Fitting a helical minibinder to an SRPBCC domain protein

How does a helix grip a surface that mixes oily side chains, charges and exposed backbone? Nonpolar groups favor burial, but polar groups need new partners when they lose their water. That is the problem at this site on an SRPBCC domain-containing protein from Caulobacteraceae.

Target sequence: MEGENLKHEIEVRAPAAHAFSVFVDEMSGWWPFAYTVSKDPLAKVVMEPRLGGSWFELTVSGRRIPWGAVAAFTPETHLGLTRTGSDGHPLSNISIWFRPRSAKLTQVELQHQAACAHSIAEDGDPLSQPSAWPAILREYAEAASPTSRALLNA

The starting binder, 63 residues long: SVRAMLERMNEKQLTARLIRLLKQYFDAKGAGAPGARVNRLKRQIYQTQEVLAEKIIASQAAQ

Here is the predicted structure of the unmutated complex.
Amino acid sequence: MEGENLKHEIEVRAPAAHAFSVFVDEMSGWWPFAYTVSKDPLAKVVMEPRLGGSWFELTVSGRRIPWGAVAAFTPETHLGLTRTGSDGHPLSNISIWFRPRSAKLTQVELQHQAACAHSIAEDGDPLSQPSAWPAILREYAEAASPTSRALLNA
Amino acid sequence: SVRAMLERMNEKQLTARLIRLLKQYFDAKGAGAPGARVNRLKRQIYQTQEVLAEKIIASQAAQ
Repeated sequence: MEGENLKHEIEVRAPAAHAFSVFVDEMSGWWPFAYTVSKDPLAKVVMEPRLGGSWFELTVSGRRIPWGAVAAFTPETHLGLTRTGSDGHPLSNISIWFRPRSAKLTQVELQHQAACAHSIAEDGDPLSQPSAWPAILREYAEAASPTSRALLNA
Repeated sequence: SVRAMLERMNEKQLTARLIRLLKQYFDAKGAGAPGARVNRLKRQIYQTQEVLAEKIIASQAAQ
């Protein structure tokens, strides 16, 4: 039985190429540590930007905490992620579409499809909480803005 | 450059820098510091994390 499907849409004041690059290449810079597995602000979020790439946290002691893998990778357009538990079982599928609305504006649509409706350990995956993606996407949108982007690059 | 400085530091030194920068970042946010200062601290944290992660991953590949 498939789980709940959550959909989120935001507008990012950036071209699609930039919105995609910030999401994929700079994730550790904007991903809030409250929504990591470790909840350790020292840990880095790592995503290998290619189909089949690993998605994980890396602690300062070198421990890798797996999050999942890149399941779809179409630069500037689409990122698909699988989210897995520590035992390798699927937790959810995440699909992010980047659609240009104008030269300086991109619609970003995120869908989160839980793998199982009967999960017992909801707090085991911080992304299953209803407030998670709205909070995460708010930080992402700010990081992708022209003002924040200029400060990040300086 | 900042990148060159960070690359000369070892993992212990980079970790200590991260702890120091995170304290400064949370203190600045709690005090309502200007957004430019908060964003500069975020940049420094991100740059330090990048170099530390590269060293950790490289060390693991050599084992």

Every structure and binding outcome here is computed rather than measured. Each trial edits the reference, meaning the best binder so far.

1. Q: Binder Q49, on helix 3, hydrogen-bonds to the backbone of target P41 and A43, while binder A58 has no steady contact. Would Q49R with A58R be predicted to bind better or worse? A: Far worse than the reference. The variant finds no reliable binding position, perhaps because arginine cannot reproduce the shorter amide's bonds.

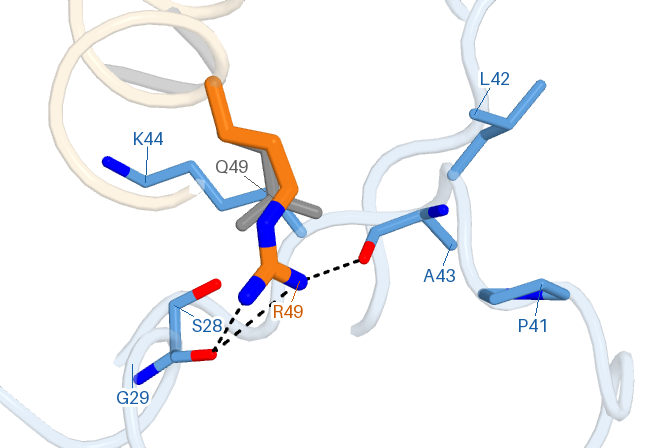
Q49R near target P41, L42 and A43, with the old side chain gray, the new one orange and target residues blue. Throughout, dashed lines are the polar contacts of just the one model drawn; the text counts only contacts that most of the models share.

2. Q: On helix 3, binder A36 has no lasting partner and R43 rests against target L152. Is A36M with R43N affinity-enhancing, affinity-reducing or affinity-neutral? A: Strongly affinity-reducing in the prediction, with no clear docking arrangement. Asparagine may be too short to reach target L152, though either edit could be responsible.

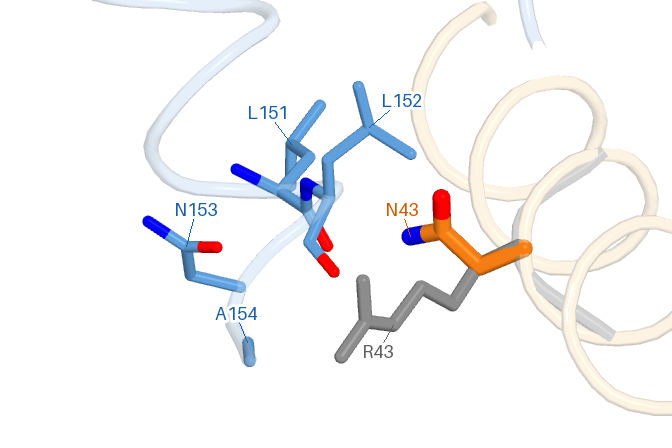
R43N overlaid on the reference pose, near target L151 and L152.

3. Q: Binder L22, on helix 2, touches target P41 and L42, and binder R43 meets target L152. How would you classify L22T with R43L? A: Predicted affinity falls sharply. The binder's placement becomes uncertain, possibly because small, polar threonine covers the nonpolar loop poorly.

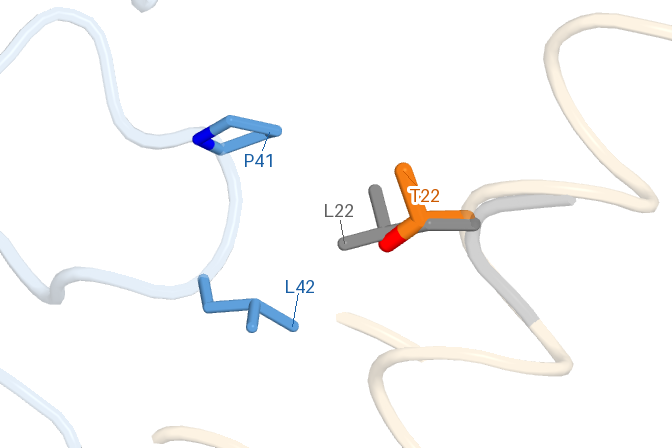
L22T overlaid on the reference pose, beside target P41 and L42.

4. Q: On helix 3, binder N39 touches target L151 and binder L52 touches target V60. Does N39P with L52F bind better or worse? A: Far worse, as modelled, with no well-defined complex. Proline may disturb the helix, or phenylalanine may crowd target V60.

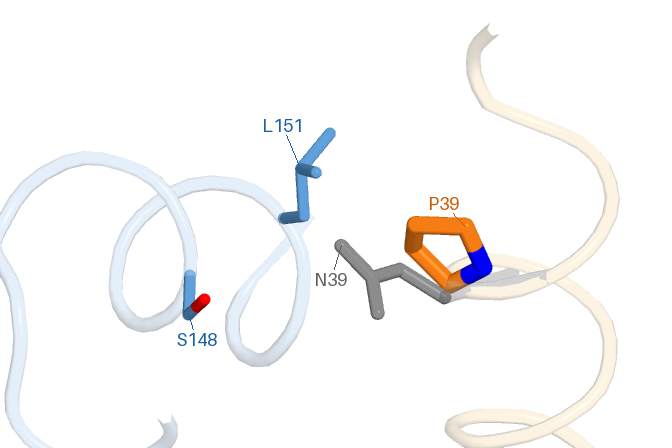
N39P overlaid on the reference pose, near target S148 and L151.

5. Q: Late in helix 3, binder I57 lies against target L58, and binder Q60 hydrogen-bonds to target R64 and the G62 backbone. Which category fits I57Q with Q60I? A: Strongly affinity-reducing, by prediction. No dependable pose emerges. Swapping the polar and nonpolar positions plausibly mismatches both with their partners.

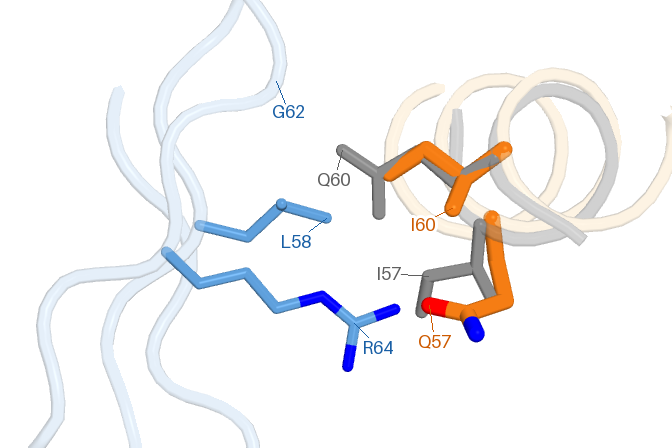
Q60I and I57Q overlaid on the reference pose, near target L58, G62 and R64.

6. Q: Binder N39 contacts target L151, while binder I45, also on helix 3, has no steady partner. Is N39R with I45V enhancing, reducing or neutral? A: Affinity-enhancing in the prediction, and both edits enter the reference. Binder R39 still touches target L151 and binder V45 still lacks a partner, so the contacts do not explain the gain.

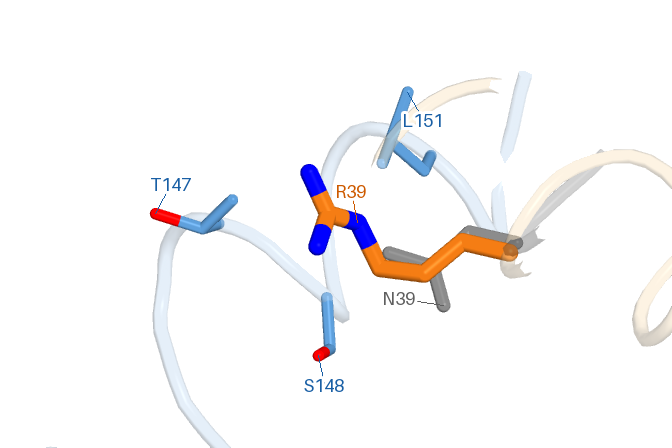
N39R beside target T147, S148 and L151.

7. Q: Binder R39 touches target L151. Binder Y46 hydrogen-bonds to the backbone of target D25 and leans on target S28 and G29. Would R39L with Y46F bind better or worse? A: Predicted binding is worse. Both new side chains keep the packing, but phenylalanine lacks the hydroxyl and loses the hydrogen bond, a possible cause. Helix 2 also loses contacts with target P41 and L42, while helix 3 gains some with target A43.

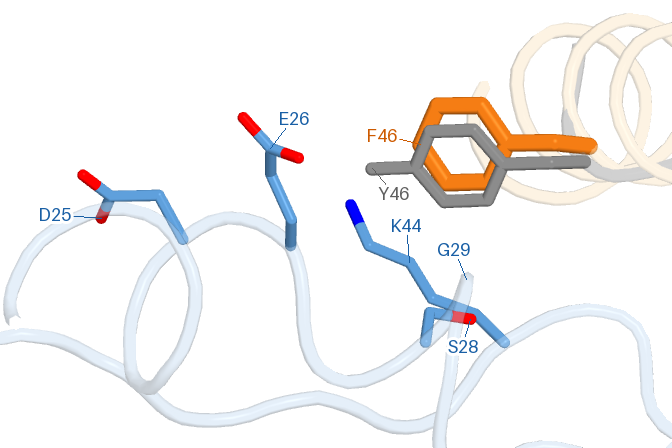
Y46F near target D25, S28 and G29.

8. Q: Binder Y46 contacts target D25, S28 and G29, while binder S59, near the end of helix 3, has no regular partner. How would you categorise Y46R with S59R? A: Strongly affinity-enhancing, as computed, and both edits carry forward. Binder R46 hydrogen-bonds to the backbone of target S28, G29, W30 and W31 and lies against target G29, W30 and F33. The pose shifts: binder L22, Y25 and K42 gather around target F33, while helix 2 gives up contacts with target P41 and L42. Arginine's hydrogen-bond donors suit backbone carbonyls, which probably helps. Binder R59 has no steady contact, but its contribution is not tested separately.

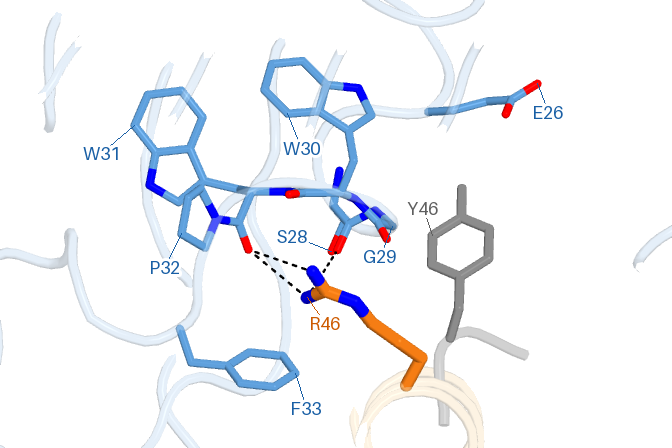
Y46R beside target S28, G29, W30, W31 and F33.

9. Q: Binder R46 bonds to the target backbone from S28 to W31, and binder Q60 to target G62 and R64. How does R46K with Q60E classify? A: As a large predicted loss of affinity, without a settled pose. Lysine keeps the charge but lacks arginine's broad, flat donor group, and glutamate loses glutamine's donor. Either could matter.

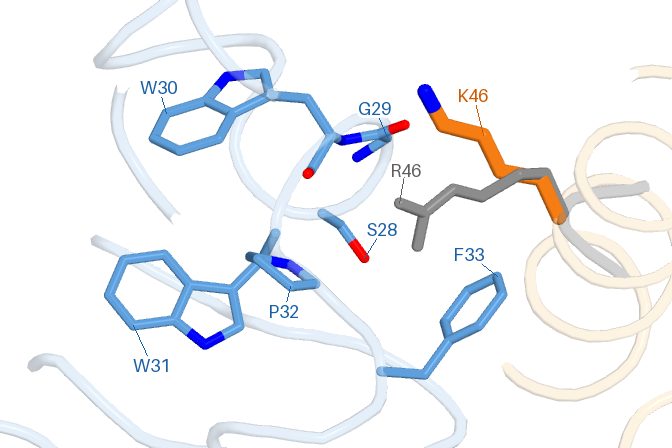
R46K overlaid on the reference pose, near target S28 through F33.

10. Q: Binder R46 holds that same backbone stretch, and binder I57 touches target L58. Is R46Y with I57E better or worse? A: Worse than the reference in predicted binding. Tyrosine keeps the packing and the bonds to target W30 and W31, but not those to S28 and G29. Binder E57 trades target L58 for a salt bridge with target K44, which apparently does not make up the difference.

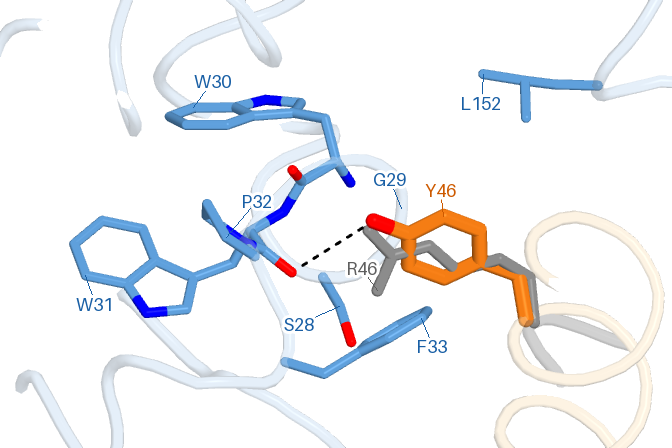
R46Y near target G29, W30, W31 and F33.

11. Q: Binder Y25, on helix 2, touches target F33. Binder Q49 now bonds to the backbone of target L42 and touches target A43. Which category suits Y25F with Q49L? A: Strongly affinity-reducing, as modelled, with no convincing placement. Leucine's side chain cannot hydrogen-bond, which may leave the target backbone unsatisfied.

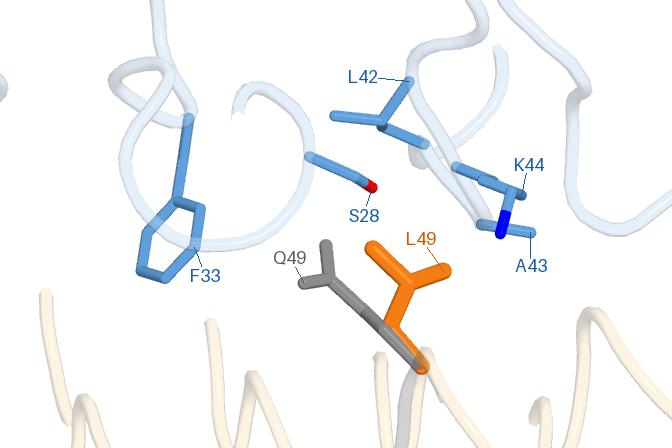
Q49L overlaid on the reference pose, near target L42 and A43.

12. Q: Binder L18, on helix 2, only grazes target L42 and V60, while binder V45 now meets target F33. Is L18A with V45Y enhancing, reducing or neutral? A: Expected affinity drops steeply, and the docking is unresolved. Tyrosine may crowd target F33, or alanine may loosen the binder's own core.

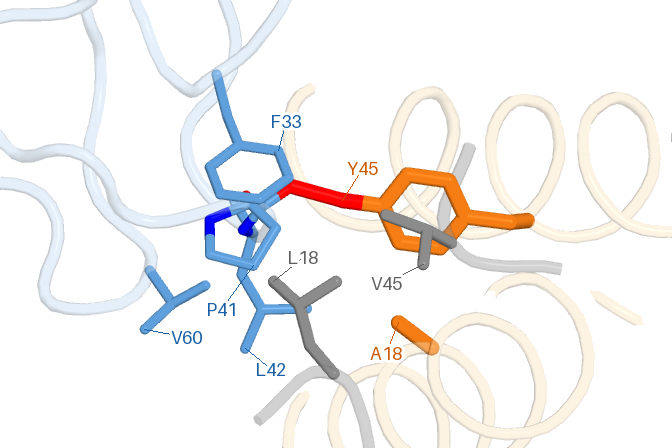
V45Y and L18A with target F33, P41, L42 and V60.

13. Q: Binder Y25 rests on target F33, and binder Q49 contacts target L42 and A43. Would Y25M with Q49I bind better or worse? A: Far worse, by prediction, with no reliable fit. Losing the amide is again a plausible cause, though an aromatic ring disappears too.

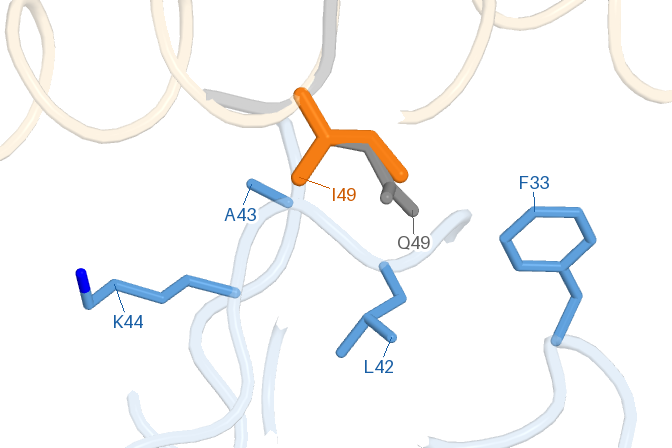
Q49I overlaid on the reference pose, near target F33, L42 and A43.

14. Q: Binder R46 bonds to the target backbone, and binder I56, on helix 3, covers target L58 and V60. How would you categorise R46F with I56W? A: Strongly affinity-reducing in the prediction, leaving no clear pose. Phenylalanine offers the backbone no donors, and tryptophan may be too bulky for its patch.

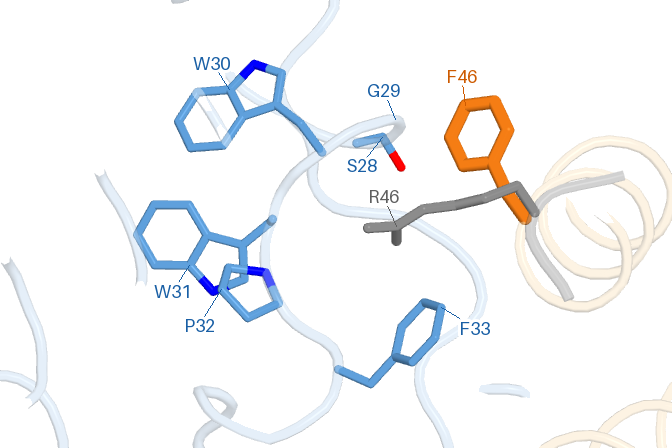
R46F overlaid on the reference pose, near target S28 through F33.

15. Q: Binder R46 engages target S28 to W31 and F33, while binder I57 touches target L58. How would you classify R46D with I57F? A: About neutral for predicted affinity, so the reference stays. Binder D46 has no steady contact, and helix 2 lets go of target F33. However, binder F57 reaches target V46, L58 and R64, binder K42 bonds to the backbone of target G29, and binder R39 regains target L151. These gains may offset the losses.

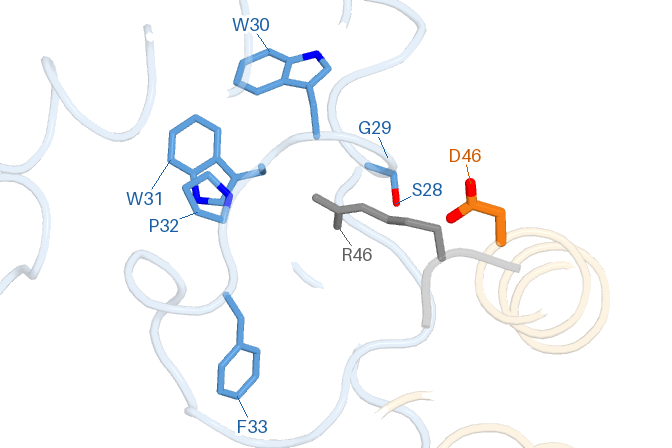
R46D with target S28 through F33.

16. Q: In the reference, binder R39 has no lasting contact and V45 touches target F33. Does R39N with V45T bind better or worse? A: Neither; predicted binding is about the same, and the edits are not kept. Binder N39 also lacks a partner, while binder T45 and Q49 touch target F33. Threonine's valine-like shape probably preserves the fit.

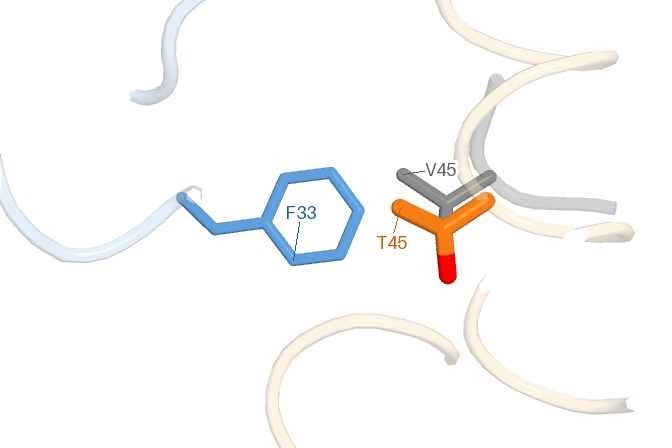
V45T beside target F33.

17. Q: Binder R46 bonds to target S28 through W31, and binder Q60 to target G62 and R64. Which category fits R46Y with Q60L? A: Strongly affinity-reducing, as computed, with no settled arrangement. R46Y retains a pose in trial 10, so suspicion falls on the loss of the Q60 amide, although those variants also differ at binder position 57.

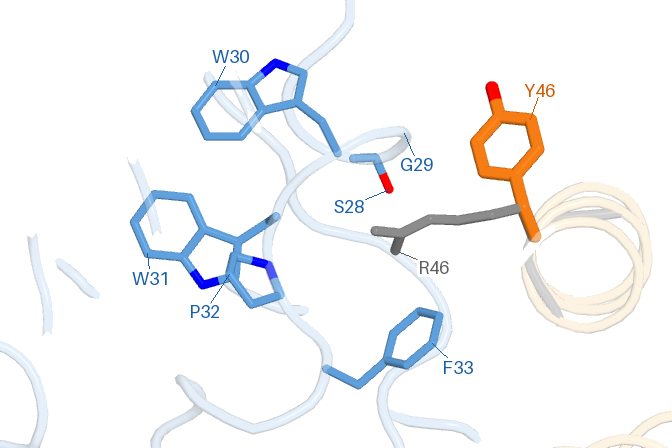
R46Y overlaid on the reference pose, near target S28 through F33.

The best design overall comes from trial 8. It carries N39R, I45V, Y46R and S59R, and its predicted binding is far better than that of the starting design.

Final sequence: SVRAMLERMNEKQLTARLIRLLKQYFDAKGAGAPGARVRRLKRQVRQTQEVLAEKIIARQAAQ

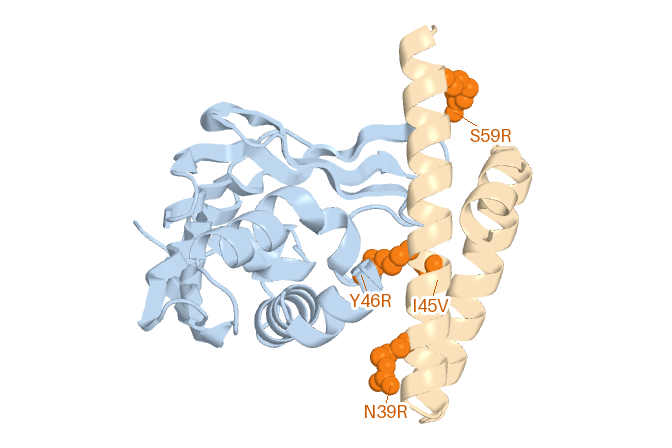
The final complex, with the target pale blue, the binder pale orange and side chains that differ from the start as orange spheres.

What does this target want? The predictions favor hydrogen-bond donors along helix 3 that reach its backbone: binder R46 for target S28 to W31, binder Q49 for target L42, and binder Q60 for target G62, with a further bond to target R64. Arginine is not the only option at position 46, since aspartate paired with binder F57 fares about as well.

Around these polar contacts, the predictions favor nonpolar cover. Binder L22, Y25, F26 and a compact side chain at 45 surround target F33, joined by binder K42, which also forms a salt bridge with target E139. Binder L52, I56 and I57 cover target L58 and V60.

The predictions most consistently disfavor replacing binder Q49 or Q60. They also caution against proline at binder position 39, large rings at 45, 52 or 56, and shorter side chains at 22 or 43. Because every trial pairs its edits, these preferences for single positions remain inferences.